Student: The target is a DUF3572 domain-containing protein from Hyphomicrobiales. Its largely helical site mixes greasy side chains with polar and charged ones. How can a nanobody cover the first kind without leaving the others short of partners?

The target sequence is: MQNRSIPRFKQRLSSQDAEILAIAALTFLAAEPERLERFVALSGLTPENLRAAAATPGFLAAVLDHLCSDELLLLAFAANGEHDPAMIEEARTILSPPPTEA

The starting nanobody is: QVQLQESGGGLVQAGGSLRVSCAASGRTLSNYVFAWFRQAPGKEREFLAAMILDIFTLYGDSVRGRFTISRDYAKNSVDLQLDGLRPEDTAVYYCAAPKPGRNPTKVEHYDYWGQGTQVTVSS

Structure prediction before any mutation:
């Protein structure tokens, strides 16, 4: 069970801000074909179904999961857009559904 | 790089509608973000709407529900439908494109701008 007693003053990223950050991350990947192709392949997608997948719940969280699982990619994204890596991790958490039972 | 040109501005009565268009030309468009901003006299440029990857749309709070961004694939343009216009919507309307990977709602993240099209709303 995770302790949720986080001070209110630490909650600075809204759900909308998290979505915007994930969208920025997607454009970062899309700007270089190899990066986008790797995300697509690792997510079990194809170029043909990517647009439909993007409309589904959870897609933006998956984009951030991809970045957060690859430290060099995460840092490249953060440097390119002047994003704080800690805010990228927070955005991933905000967009991810809470863990449910196994 | 990208060359952007707005069109469709003009004079309209309050409550009326206009459609402004942003045509892109020049080098191959690898940028998947297009946005509309406006600048009223004496004010800073204000974010209005963005189309991202032809999938996601974002709107500024002042225009949500009144303005609609859409893509015209035949013309390779991104259009903004302006409905319910008010005198305070009088401004120069700009389309813009950012470097990838940046927050698309921030004016400082846009490097490519059109010349602008004037929209004037009379009372």
């Amino acid at each position: 069970m995770q302790n949720r007693s986080i001070p209110r003053f630490k909650q600075r990223l809204s759900s909308q801000d998290a979505e915007i950050l994930a969208i920025a991350a997607l454009t970062f990947l899309a700007a270089e074909p190899e990066r986008l192709e790797r995300f697509v392949a690792l997510s079990g997608l194809t170029p043909e179904n990517l647009r439909a997948a993007a409309a589904t719940p959870g897609f933006l969280a998956a984009v951030l999961d991809h970045l957060c699982s690859d430290e060099l990619l995460l840092l490249a994204f953060a440097a390119n857009g002047e994003h704080d890596p800690a805010m990228i991790e927070e955005a991933r958490t905000i967009l991810s559904p809470p863990p449910t039972e196994a | 790089q990208v060359q952007l040109q707005e069109s469709g501005g003009g004079l309209v009565q309050a409550g009326g509608s206009l459609r402004v268009s942003c045509a892109a030309s020049g080098r191959t468009l690898s940028n998947y973000v297009f946005a509309w901003f406006r600048q009223a006299p004496g004010k800073e440029r204000e974010f209005l709407a963005a189309m991202i990857l032809d999938i996601f749309t974002l709107y500024g709070d002042s225009v949500r529900g009144r303005f609609t961004i859409s893509r015209d694939y035949a013309k390779n343009s991104v259009d903004l439908q302006l409905d319910g216009l008010r005198p305070e919507d009088t401004a120069v309307y700009y389309c813009a494109a950012p470097k990838p990977g940046r927050n698309p709602t921030k004016v400082e993240h846009y490097d490519y701008w059109g010349q602008g099209t004037q929209v004037t709303v009379s009372s």

Tutor: We can ask what the predictions favor. Every complex here is modelled, and every outcome is computed rather than measured. Numbering runs sequentially along each chain, not by an antibody scheme.

Student: What happens on changing the binder's asparagine 31 to lysine, in CDR1?

Tutor: The mutant ranks higher and becomes the working design. Neither side chain keeps a lasting contact with the target, so the contacts leave this gain unexplained.

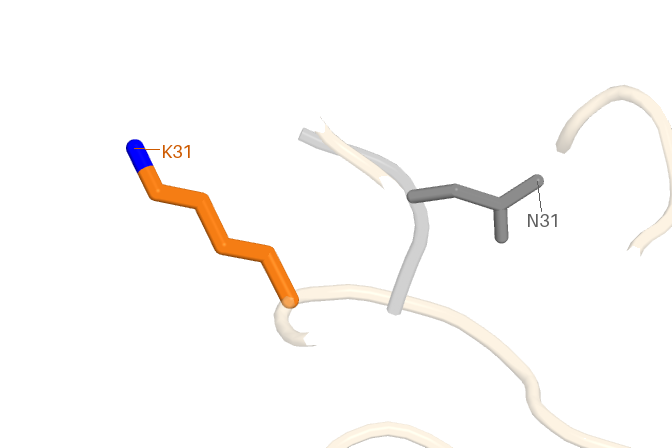
Asparagine 31 to lysine, with the old binder laid onto the new pose: old side chains are gray, new ones orange and target residues blue, though none is near enough to draw here. Each close-up shows one of several predicted models, with close polar atoms joined by dashes; the text goes by what most predictions agree on, which may be fewer bonds.

Student: And isoleucine 55 to threonine, in CDR2?

Tutor: That is a predicted loss, so isoleucine stays. Ile55 rests against target Leu50, whereas threonine meets target Ala55. Binder Asp54 also loses its backbone hydrogen bond to target Arg51, and binder Phe56 leaves target Leu26. A smaller, polar side chain probably supports this hydrophobic patch less well.

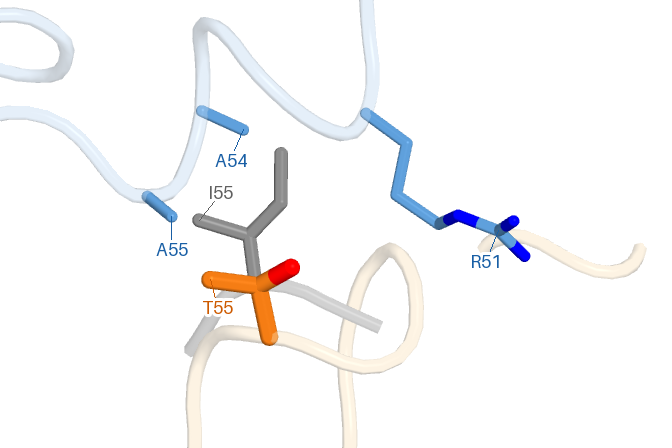
Isoleucine 55 to threonine near target Arg51, Ala54 and Ala55, with the old binder laid onto the new pose.

Student: What about glycine 101 to alanine, in CDR3?

Tutor: It ranks far lower. Alanine keeps glycine's backbone hydrogen bonds to target Thr27 and His83 and adds packing against Phe28 and Asn80, but binder Pro100 loses its backbone bond to that asparagine. The methyl group may disturb the loop while offering no polar bond in return.

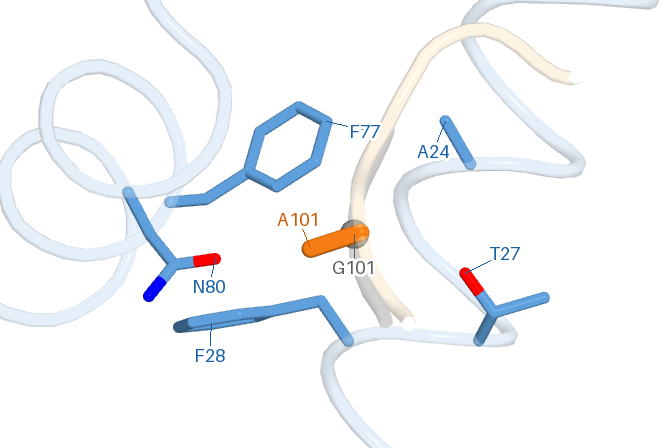
Glycine 101 to alanine among target Thr27, Phe28 and Asn80.

Student: Suppose we combine isoleucine 52 to arginine and isoleucine 55 to leucine in CDR2 with proline 100 to glycine and asparagine 103 to arginine in CDR3.

Tutor: The predicted loss is large, and the mutant cannot be placed reliably. In the working design, these positions touch target Ile23, Leu50, Ala31 and Ile20, respectively. Two new charges beside isoleucines and a looser backbone could all hurt, but none can be singled out.

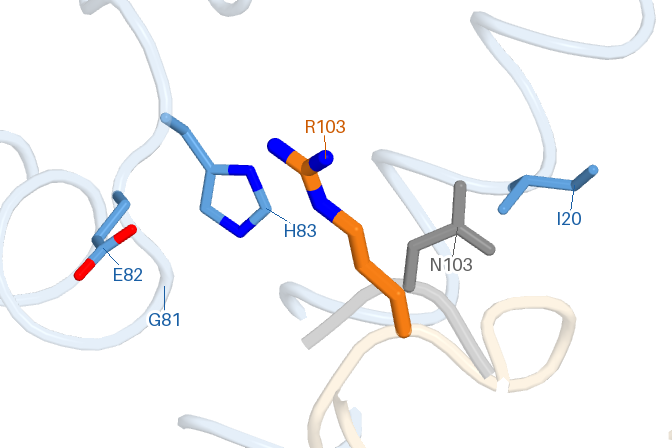
Asparagine 103 to arginine near target Ile20, Glu82 and His83, with the mutant laid onto the earlier pose.

Student: Within CDR3, how about glycine 101 to alanine, arginine 102 to tyrosine, proline 104 to leucine and threonine 105 to valine?

Tutor: This mutant is predicted to bind far worse. Tyr102 trades arginine's bond to the target Asn80 backbone for a backbone bond to His83 and packing on Phe28 and Asn80. Leu104 reaches target Ile23 and Ala24, while position 105 still grazes Ile20. However, binder positions 100 and 101 lose their backbone hydrogen bonds, which the added packing apparently cannot replace.

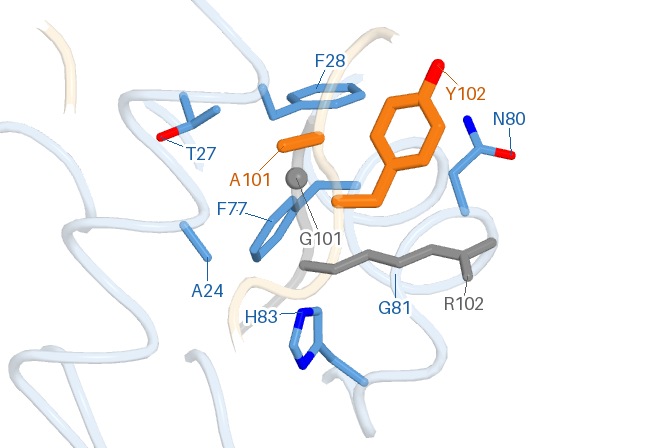
Arginine 102 to tyrosine and glycine 101 to alanine beside target Thr27, Phe28, Asn80 and His83.

Student: What comes of leucine 58 to arginine, in CDR2, with proline 104 to tyrosine?

Tutor: A predicted gain, and both replacements are carried forward. Leu58 only brushes target Ile23, whereas arginine lies against it and forms a salt bridge with Glu19. Pro104 grazes target Ile20, while tyrosine's broad ring covers both Ile20 and Ile23. Charge pairing and hydrophobic burial may both contribute.

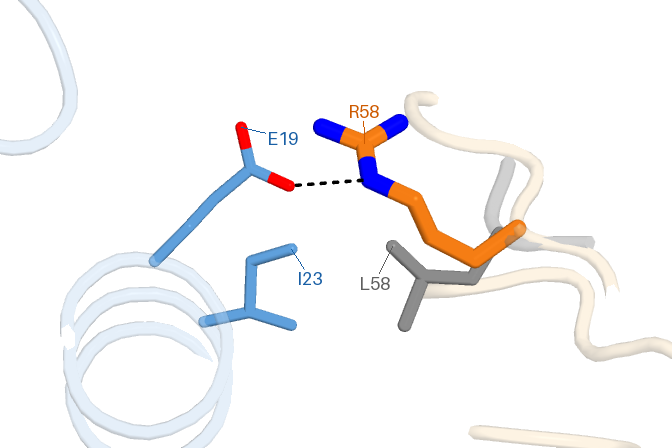
Leucine 58 to arginine beside target Glu19 and Ile23.

Student: And lysine 31 to isoleucine, with isoleucine 55 to leucine, phenylalanine 56 to leucine and arginine 58 to methionine in CDR2?

Tutor: The modelled interaction gets weaker. Ile31 has no stable partner, and Leu55 gains packing against target Leu50 and Arg51. But Leu56 touches target Ile23 and Ala54 without reaching Phe59 and Leu60, as phenylalanine does, and Met58 gives up the salt bridge to target Glu19. Those losses plausibly outweigh the gains.

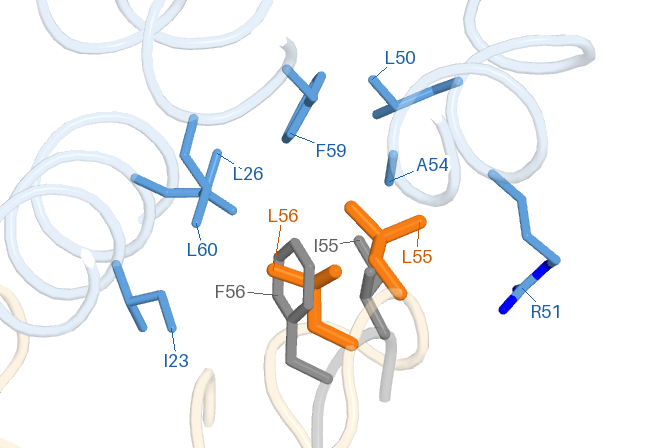
Phenylalanine 56 to leucine and isoleucine 55 to leucine near target Leu50, Arg51, Phe59 and Leu60.

Student: Across the three loops, what about valine 33 to leucine, leucine 53 to phenylalanine, asparagine 103 to threonine and threonine 105 to proline?

Tutor: The predicted effect is negative. Leu33 sits more loosely on target Thr27 than valine does, and binder Arg102 loses its bond to the target Asn80 backbone. Yet Phe53 retains target Leu26, Thr27 and Ala30 and adds a backbone bond to Arg51, while positions 103 and 105 stay on target Ile20. The contacts explain this result only partly.

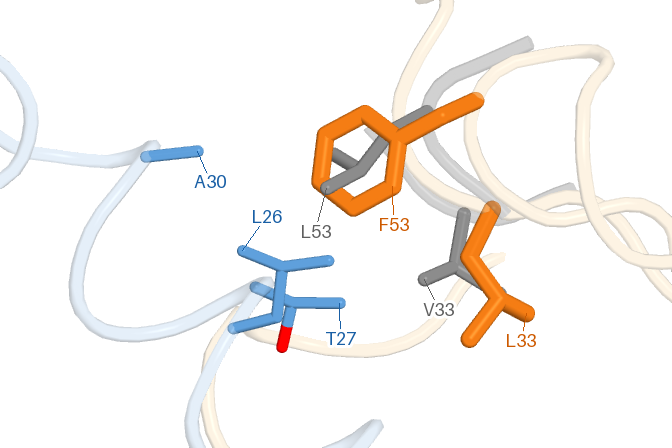
Leucine 53 to phenylalanine and valine 33 to leucine beside target Leu26, Thr27 and Ala30.

Student: Take phenylalanine 56 to isoleucine, arginine 58 to leucine, proline 100 to leucine and arginine 102 to leucine. How does that fare?

Tutor: It ranks far lower, with no trustworthy pose to inspect. The replacements remove the side chains that bond to target Glu19 and the Asn80 backbone, the ring against target Phe59 and Leu60, and a proline that may shape CDR3. Any of these could matter.

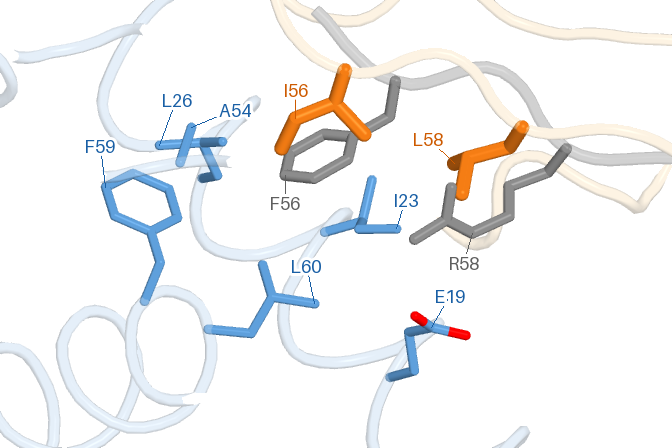
Phenylalanine 56 to isoleucine and arginine 58 to leucine with target Glu19, Ile23, Phe59 and Leu60.

Student: What about valine 33 to leucine and phenylalanine 34 to isoleucine in CDR1, plus isoleucine 55 to leucine and phenylalanine 56 to methionine?

Tutor: The modelled interaction gets stronger, making this the working design. Where Ile55 skims target Arg51 and Ala54, leucine nestles against both, along with Leu26 and Leu50. Flexible Met56 keeps target Phe59 and Leu60 and exchanges Ala54 for Ile23. Leu33 stays on target Thr27, position 34 still lacks a steady contact, and binder framework Tyr73 gains a hydrogen bond to target Arg51. A closer hydrophobic fit is a likely reason, but Leu33 and Leu55 also occur in lower-ranking mutants, so the credit belongs to the combination.

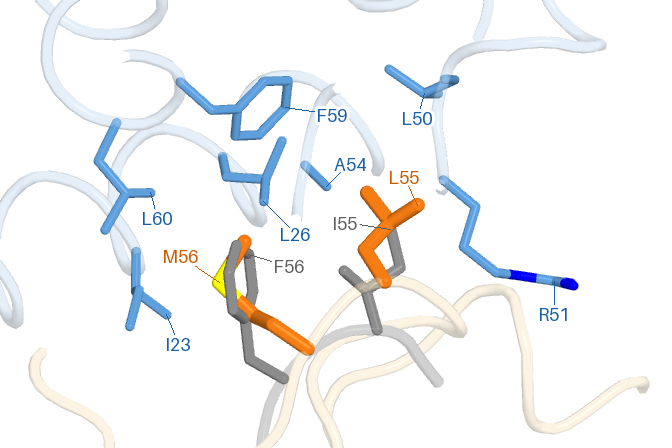
Phenylalanine 56 to methionine and isoleucine 55 to leucine among target Ile23, Leu26, Leu50, Phe59 and Leu60.

Student: And tyrosine 104 to isoleucine alone?

Tutor: That is predicted to bind worse, so tyrosine remains. Isoleucine holds target Ile23 but loses Ile20, suggesting that a ring's breadth matters more here than greasiness alone.

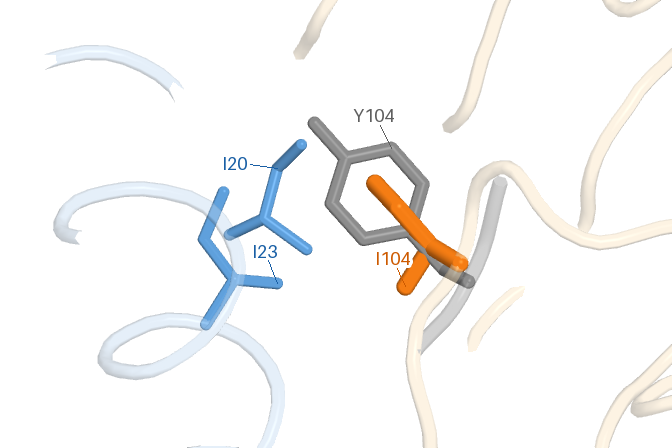
Tyrosine 104 to isoleucine beside target Ile20 and Ile23.

Student: How about leucine 53 to phenylalanine, leucine 55 to aspartate, proline 100 to serine and glycine 101 to aspartate?

Tutor: Together they give a predicted loss. Phe53 extends to target Leu36 and Leu50, and Asp101 adds packing and hydrogen bonds around target Thr27 and Asn80. But Asp55 exchanges leucine's broad packing for a salt bridge to target Arg51, which loses its hydrogen bonds with binder Asp54 and Tyr73. Ser100 merely grazes target Asn80. The new bonds seem not to repay what is lost.

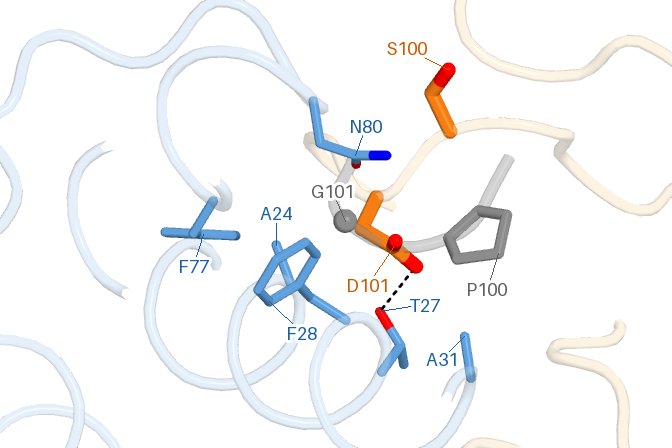
Glycine 101 to aspartate and proline 100 to serine near target Thr27, Phe28, Ala31 and Asn80.

Student: What does arginine 102 to lysine do?

Tutor: The ranking is about level, and arginine is kept. Both residues lie against target Gly81 and form a salt bridge with Glu82, so either positive charge appears to serve, although binder Leu55 slips off target Leu26.

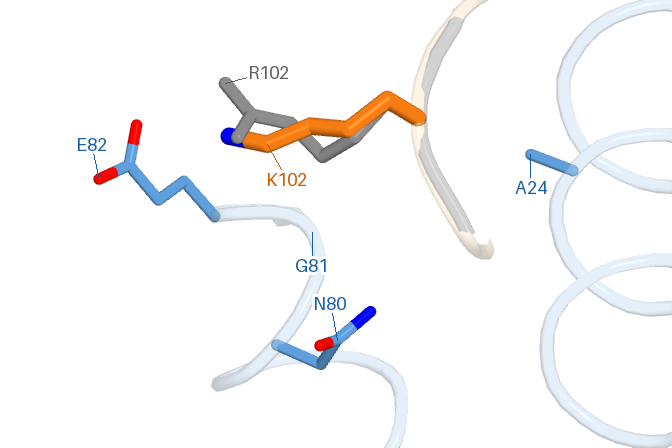
Arginine 102 to lysine beside target Gly81 and Glu82.

Student: And glycine 101 to methionine with arginine 102 to histidine?

Tutor: This pair ranks lower. Met101 loses glycine's backbone bonds and hardly meets target Ala24 and His83. His102 bonds to the target Gly81 backbone but lacks the Glu82 salt bridge, and binder Pro100 loses its bond to target Asn80. The thinner polar network is a plausible cause.

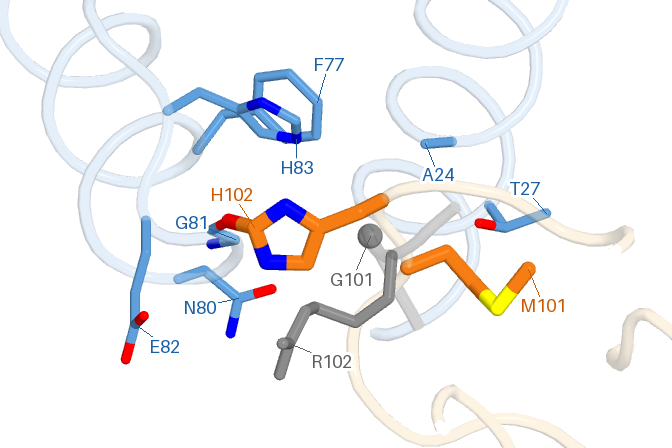
Glycine 101 to methionine and arginine 102 to histidine near target Thr27, Gly81, Glu82 and His83.

Student: What follows from leucine 53 to glycine, aspartate 54 to glutamate, glycine 101 to serine and arginine 102 to lysine?

Tutor: The predicted effect is strongly negative, and no dependable pose emerges. Glycine removes the side chain covering target Leu26 and Ala30, and the longer glutamate might upset the pairing with target Arg51, but the cause remains uncertain.

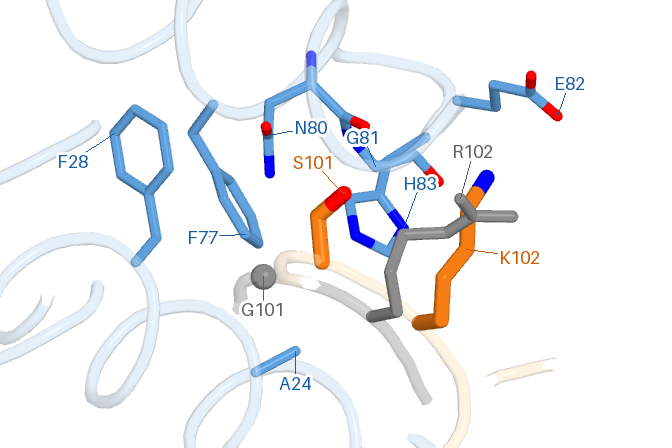
Glycine 101 to serine and arginine 102 to lysine near target Asn80, Glu82 and His83, with the mutant laid onto the earlier pose.

Student: And leucine 53 to methionine, glycine 101 to asparagine, arginine 102 to lysine and tyrosine 104 to phenylalanine?

Tutor: Predicted binding is essentially unchanged, so the working design stands. Met53 and Phe104 keep their predecessors' hydrophobic partners. Lys102 lacks the salt bridge, and binder Pro100 loses its bond to target Asn80. Asn101, however, keeps the backbone bond to target Thr27 and bonds to Asn80, His83 and the Phe77 backbone, which may compensate.

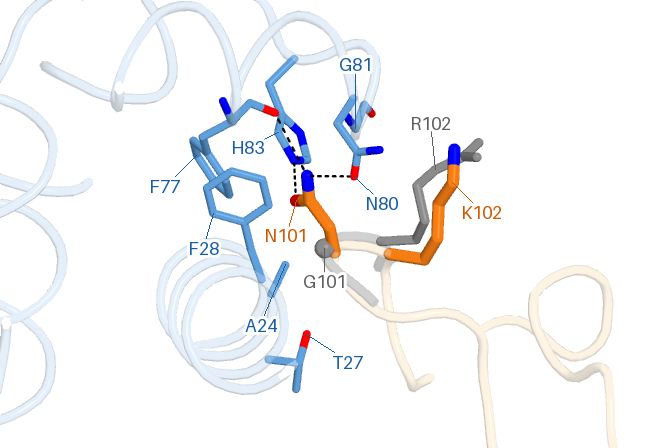
Glycine 101 to asparagine and arginine 102 to lysine among target Thr27, Phe77, Asn80 and His83.

Student: Which design comes out best overall?

Tutor: The one carrying Lys31, Leu33, Ile34, Leu55, Met56, Arg58 and Tyr104. It ranks far higher than the start, and its interface is predicted with confidence.

Its sequence is: QVQLQESGGGLVQAGGSLRVSCAASGRTLSKYLIAWFRQAPGKEREFLAAMILDLMTRYGDSVRGRFTISRDYAKNSVDLQLDGLRPEDTAVYYCAAPKPGRNYTKVEHYDYWGQGTQVTVSS

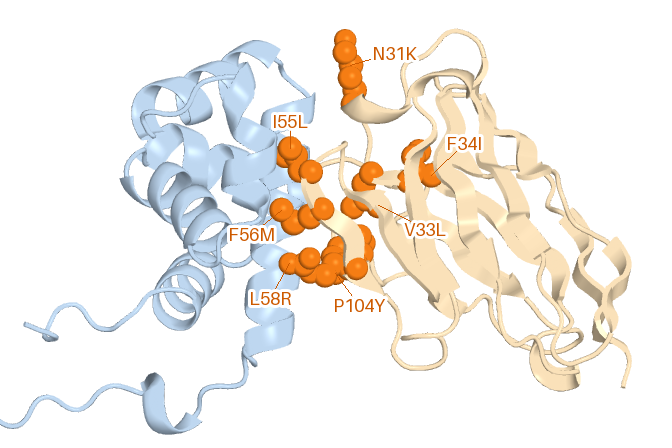
The final complex, with the target pale blue, the binder pale orange and side chains that differ from the start as orange spheres.

Student: So what does this target want from a binder?

Tutor: The predictions favor a hydrophobic CDR2, with Ile52, Leu53, Leu55 and Met56 covering the target patch around Ile23, Leu26, Leu50 and Phe59, and an aromatic ring at binder position 104 spanning target Ile20 and Ile23. Around that core they favor matched charges: binder Asp54 for target Arg51, binder Arg58 for target Glu19, and arginine or lysine at 102 for target Glu82.

They also favor keeping binder Pro100 and Gly101, whose backbones bond to target Asn80, Thr27 and His83. Asparagine at 101 is tolerated in one combination, but every other mutant changed there ranks lower. They argue against small polar residues at 55, and against trading hydrogen bonds or salt bridges for extra hydrophobic bulk.